User: How can a small helical binder grip a site where exposed nonpolar side chains and prolines lie among charged groups? The target is an SH3 domain-containing protein from a Chloroflexota bacterium, and the binder has 67 residues.

Target sequence: MRHLVLTVSALALMLSACTTPMTGGTGSPTATATPSPSPTPTPIPAPTEVNGRIIVSNLDPDGAAVVAGILYPPSGRVCGANGTYDSCPVTDGLAQRLGANPLKPAEPLCRCQNTYQSRTITSTPLPEGNPGAIAHVVLDFGSGSTVRLDITVLQTSDGWYASDTSCTGQDPQATSIYATSPPPCG

Starting binder: QSEDEPKIWFRTFQRYGGRFPKDFSGHREEFERLVRELAEEFGMPEEEMRRLLEEYVREIRAFRAAA

Here is the predicted structure of the unmutated complex.
Amino acid sequence: MRHLVLTVSALALMLSACTTPMTGGTGSPTATATPSPSPTPTPIPAPTEVNGRIIVSNLDPDGAAVVAGILYPPSGRVCGANGTYDSCPVTDGLAQRLGANPLKPAEPLCRCQNTYQSRTITSTPLPEGNPGAIAHVVLDFGSGSTVRLDITVLQTSDGWYASDTSCTGQDPQATSIYATSPPPCG
Amino acid sequence: QSEDEPKIWFRTFQRYGGRFPKDFSGHREEFERLVRELAEEFGMPEEEMRRLLEEYVREIRAFRAAA
């Protein structure tokens, strides 16, 4: 029951309740003012590494954005760019497809030949109640040059895993990484 | 250096990426220890690593914050 657990505003208030001047020594903030009546949520573990593979907890309601954040760091190179995609939070099929690299000479996860300078990530749920989400990733290379990707991220009993990539705003089937000739998405 | 950014990002996410992370302001010594450890491990000046980790912590908070 996903709608029951999402009082994110109350959680944010709890985090900001420590705006106190721990160093200032003026009146303590009212840390005792606990605004949330929600059931105590189970803590969500940070991503871990098991046998060289990054695991994003299947309990994480933000799991698609977390997977995308691991795949596409704020700047620099993508996860697995040295051919180690099986260490990334991706399905085995995606790791194999990326390793085979249908976009040579480009790097297949970013679909790019340069290092991006920044990126943004948002997400939307998969349609029809399927467990997972689409992470929307924009890679910015400067000077108006971008790559825009939709990352299909599945929520499985073992964790969140990216299973496919495609071009934002284009036919996901024709632009899938599994298509015969995936385009650059730029 | 850029080849190491995914590893540094994961280490930061591993430390700060859980829901209900510890209050960062109360753990400045632990943050600075992480900066020193990663700077040494990856051969990066501490000030550069500190700026990178501060950026990464901001990104992690953005993932957890309500829009």

Advisor: It has to cover greasy surface without stranding charges away from water or a partner. All structures and binding effects here are computed estimates that only experiments could confirm. Each candidate is compared with the parent, the best design up to that point.

User: What does P6E do? The binder's P6, in helix 1, rests against target P73.

Advisor: The candidate ranks lower and has no reliable pose. Glutamate may be a poor substitute for a nonpolar ring in this setting.

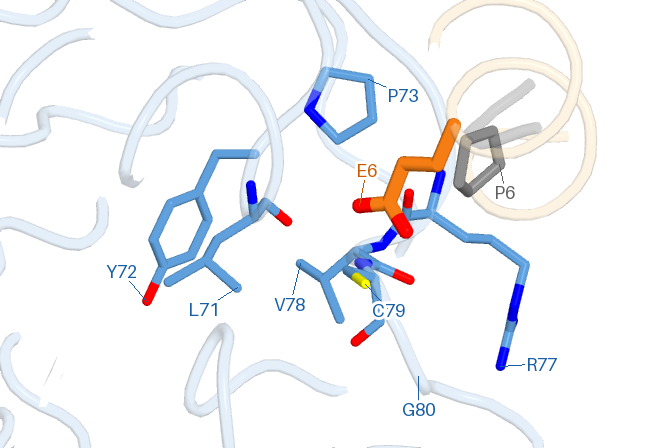
P6E overlaid on the parent's pose near target P73 and R77, with the old side chain gray, the new orange and target residues blue. Each close-up shows one of several predicted models, with close polar atoms joined by dashes; the text follows the consensus of the predictions, so the two can differ.

User: What about E5T+F63N? E5 grazes target S75 and G76, while F63, in helix 3, covers target G69 and I121.

Advisor: Binding is predicted to be weaker, and the placement is uncertain. Polar asparagine probably covers that patch poorly, though E5T could contribute.

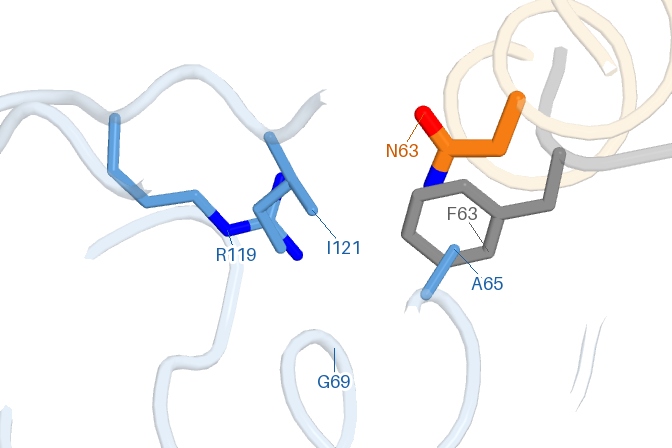
F63N overlaid on the parent's pose, beside target G69 and I121.

User: And R64G? That helix 3 arginine forms salt bridges with target D60 and D62.

Advisor: It ranks lower, without a dependable pose. Glycine cannot pair with the acidic loop and may also loosen the helix.

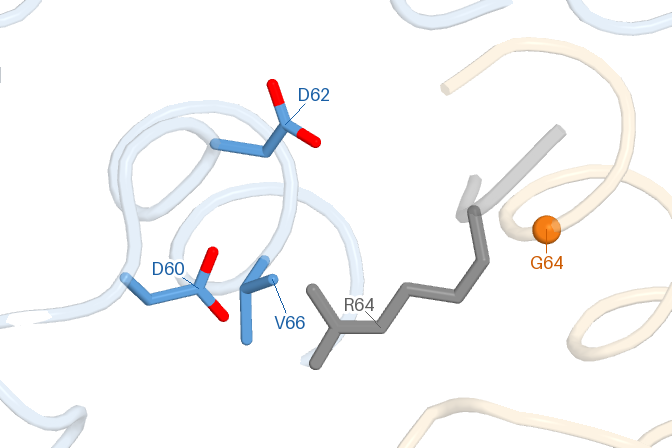
R64G beside target D60, D62 and V66.

User: In helix 1, F10 lies against target P47, T48, E49 and I54. How does F10M fare?

Advisor: It is predicted to bind much more tightly and becomes the parent. M10 contacts target I54, I70 and C79, while binder E5 and Q14 gain contacts with target S75 and I54, respectively. A flexible chain likely fits this hydrophobic patch better than a rigid ring.

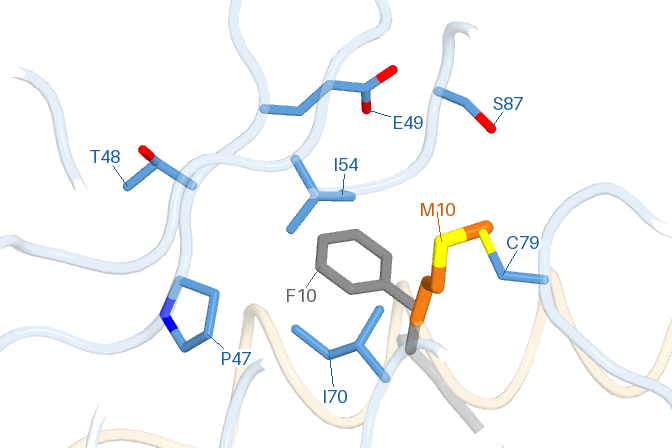
F10M among target P47, I54, I70 and C79.

User: What happens with E59L? E59, in helix 3, touches target P74 and pairs with target R119.

Advisor: The ranking falls far lower, and no convincing pose emerges. Leucine could still cover a proline, so the missing salt bridge is the likelier cause.

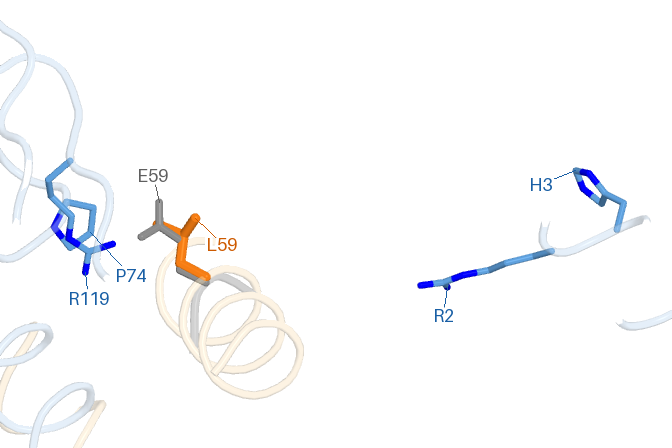
E59L near target P74 and R119.

User: How about P6E+A39S+F63L? P6 now leans on target R77, A39 in helix 2 has no steady contact, and F63 meets target A65, V66 and I121.

Advisor: This candidate ranks higher, so all three mutations carry forward. E6 forms a salt bridge with target R77, S39 stays off the interface, and L63 keeps target A65 and V66. The recent E5 and Q14 contacts fade. P6E ranked lower alone in the starting design, so context seems to matter, but no single mutation can be credited.

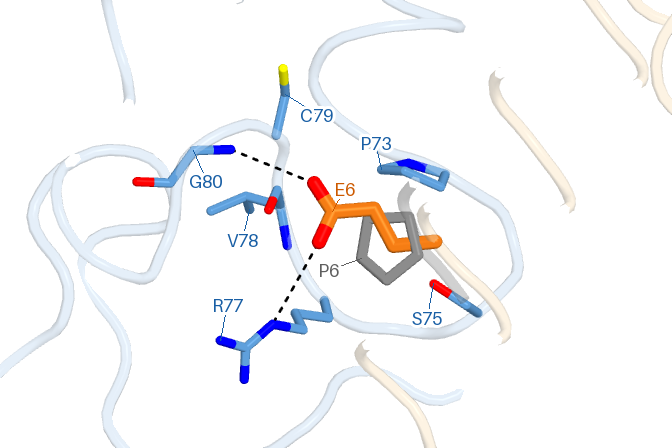
P6E near target P73, S75 and R77.

User: The binder's loop residue G17 only brushes target A46 and P47. What does G17M give?

Advisor: Much weaker predicted binding. M17 reaches target P47 and V66, and other contacts appear, but binder R19 loses its backbone hydrogen bond and packing with target I44, and M10 leaves target C79. The loop may need glycine's small size or flexibility.

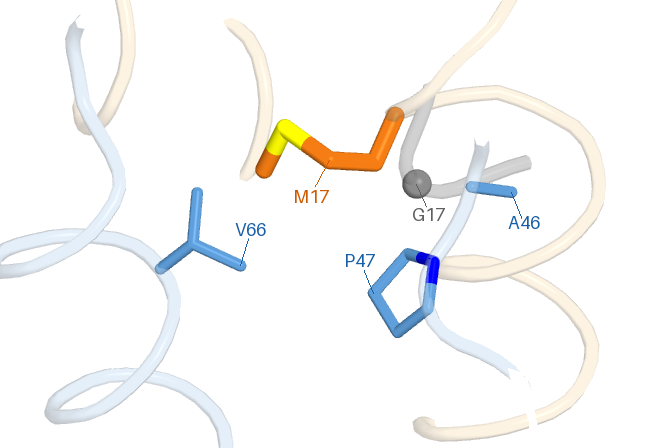
G17M beside target A46, P47 and V66.

User: And M10K+G18F+A67R? M10 sits on target I54, I70 and C79, loop residue G18 skims target I44 to A46, and terminal A67 touches target D62.

Advisor: It ranks far lower, with no trustworthy pose. Burying lysine in a hydrophobic patch is a plausible cause, as is crowding the loop with phenylalanine.

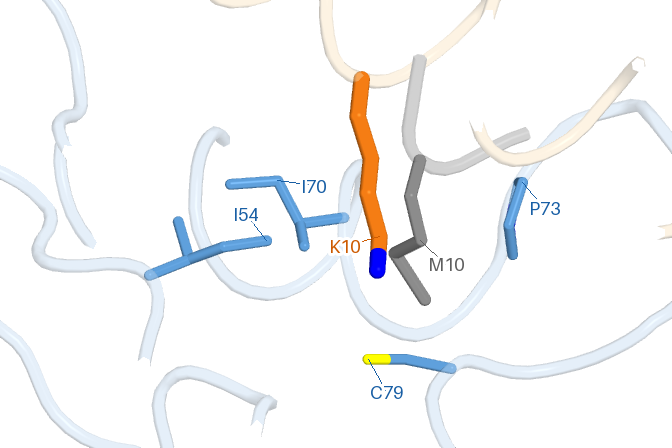
M10K among target I54, I70 and C79.

User: What of E3K+E6D+L63I? E3 touches target R77 and hydrogen-bonds to target N82, E6 pairs with that arginine, and L63 covers target A65 and V66.

Advisor: This one is predicted to bind far more weakly. K3 makes no steady contact, D6 trades the salt bridge for a hydrogen bond to target S75, and I63 meets target A65 and I121. Binder M10 and R19 lose contacts too. Lysine may be repelled by R77, and aspartate may be too short to reach it.

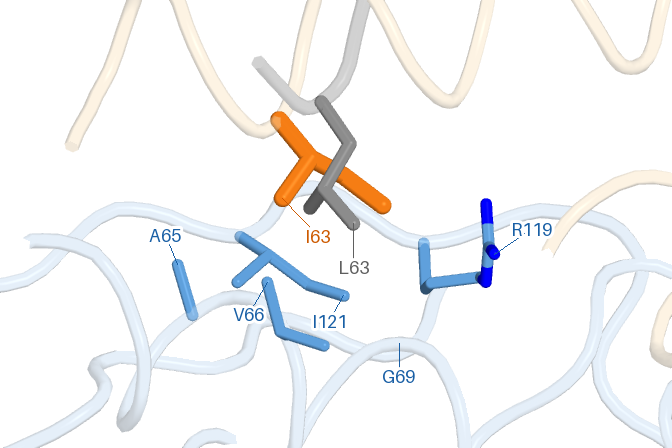
L63I near target A65, V66 and I121.

User: How does Q14F+E59R compare? Q14, in helix 1, lightly touches target A46, P47, E49 and I54, and E59 still contacts target P74 and R119.

Advisor: It ranks much lower and cannot be placed reliably. Arginine facing target R119 should repel, which fits the E59L result, although Q14F's share is unknown.

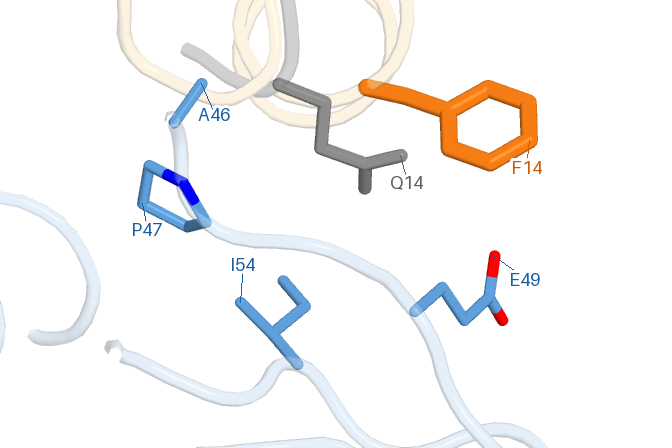
Q14F overlaid on the parent's pose, near target P47, E49 and I54.

User: What about E6L+R19M+A67Y? E6 pairs with target R77, R19 holds target I44 and D62, and A67 also touches D62.

Advisor: Predicted binding is weaker. L6 rests on target P73, M19 merely grazes I44, and Y67 stays on D62. Binder L63 gains target G69 while M10 loses target C79. The nonpolar contacts apparently fail to make up for the lost salt bridges and backbone hydrogen bond.

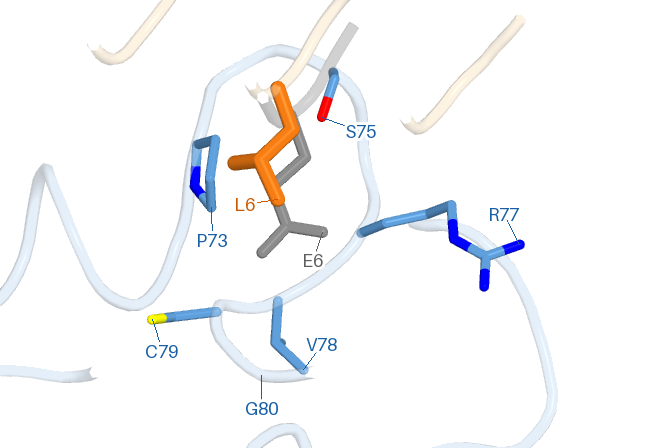
E6L near target P73 and R77.

User: And the reversion M10F, with methionine currently on target I54, I70 and C79?

Advisor: It ranks far lower. F10 keeps only I54, the pose shifts, and binder R19 loses its hydrogen bond to target I44 and salt bridge to target D62. The ring seems to push the binder out of position, with effects reaching the loop.

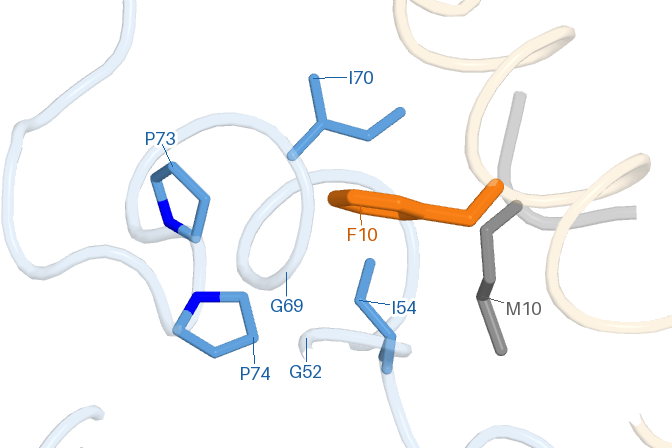
M10F near target I54 and I70, with the parent overlaid on the new pose.

User: F20, in the binder's loop, hardly touches target P43. Does F20V matter?

Advisor: The ranking is essentially unchanged, and the parent stays. V20 has no steady contact, suggesting that the ring adds little to the interface.

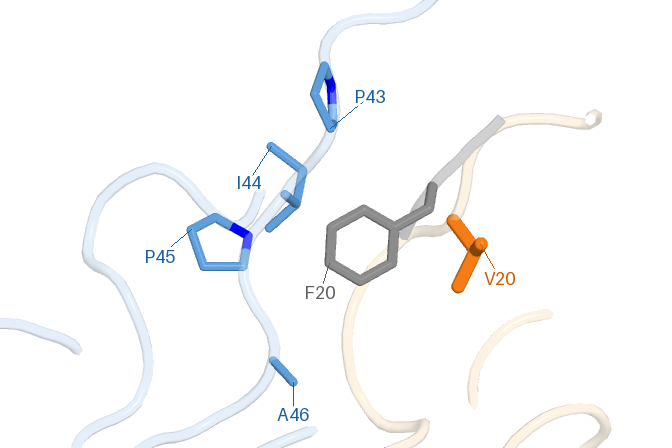
F20V near target P43 and I44.

User: What does E5P+F13W do? E5 brushes target S75, and F13, in helix 1, lies against target P47, V66, G69 and I70.

Advisor: Binding is predicted to be much weaker, with the pose unresolved. Tryptophan may be too bulky here, or proline may disturb the helix.

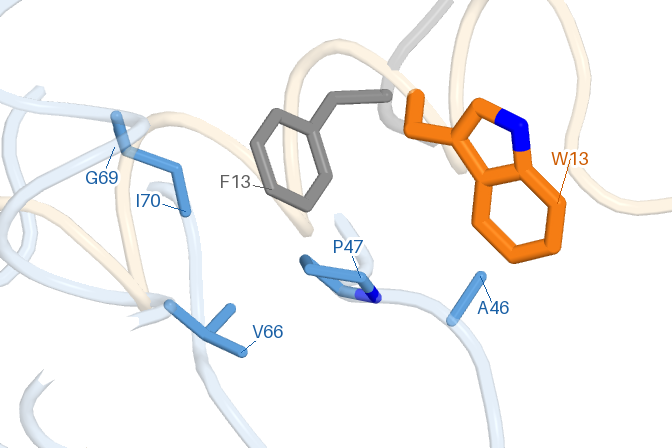
F13W overlaid on the parent's pose, among target P47, V66 and I70.

User: How about M10V, at the position contacting target I54, I70 and C79?

Advisor: It ranks about the same, so methionine stays. V10 touches only I54, just as phenylalanine does in the reversion. Avoiding aromatic bulk therefore seems more important than reaching I70 and C79.

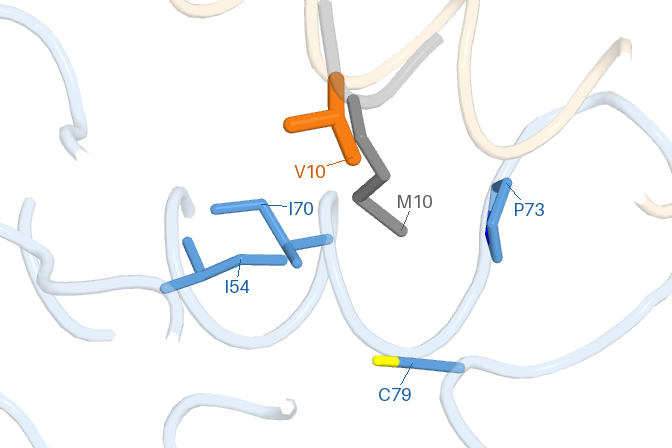
M10V near target I54, I70 and C79.

User: And F13L+A66S? F13 covers target P47, V66, G69 and I70, while A66, in helix 3, just reaches target I121.

Advisor: The pair is predicted to bind more tightly and is kept. L13 contacts only I70, and S66 hydrogen-bonds to the backbone of I121. An easier fit, the new bond or both could be responsible.

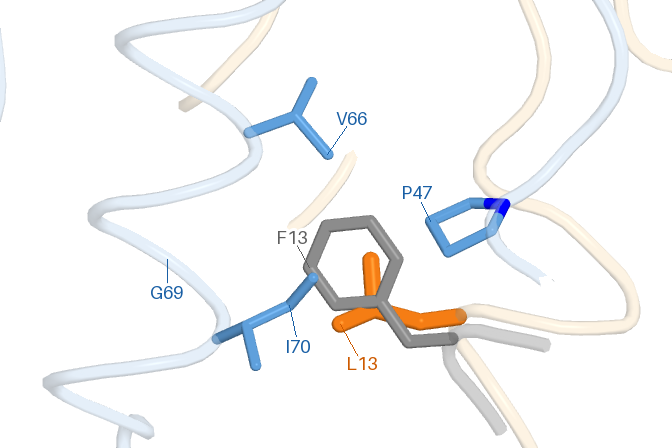
F13L among target P47, V66, G69 and I70.

User: Which design comes out best overall?

Advisor: That last candidate, which ranks far higher than the start and has a confidently predicted interface. It carries P6E+F10M+F13L+A39S+F63L+A66S.

Final binder: QSEDEEKIWMRTLQRYGGRFPKDFSGHREEFERLVRELSEEFGMPEEEMRRLLEEYVREIRALRASA

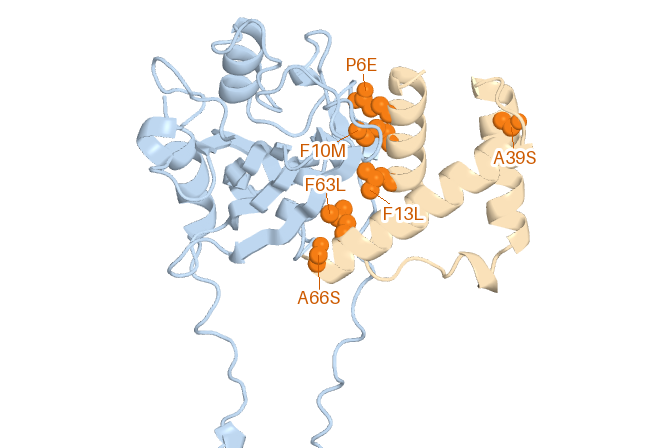
The final complex, with the target pale blue, the binder pale orange and the mutated side chains as orange spheres.

User: So what does this target want from a binder?

Advisor: The predictions favor modest aliphatic side chains on the hydrophobic patch around target I54 and I70. The clearest case is binder position 10, where methionine or valine suits. Leucine at 13, and at 63 against target A65 and I121, also fits, though both arrive alongside other mutations. Binder W9 and Y56 cover target P74, and W9 hydrogen-bonds to the backbone of target G69, but neither is varied.

Around this center, the predictions favor complementary charges: binder E59 for target R119, R64 for target D60 and D62, and, less directly supported, E6 for target R77 and R19 for D62. Binder R19 and S66 add hydrogen bonds to the target's backbone, while position 20 tolerates a smaller residue.

They disfavor phenylalanine at binder position 10, methionine in place of G17, and removing the charge at 59 or 64. Combined mutations also cast doubt on lysine at 10, tryptophan at 13 and asparagine at 63.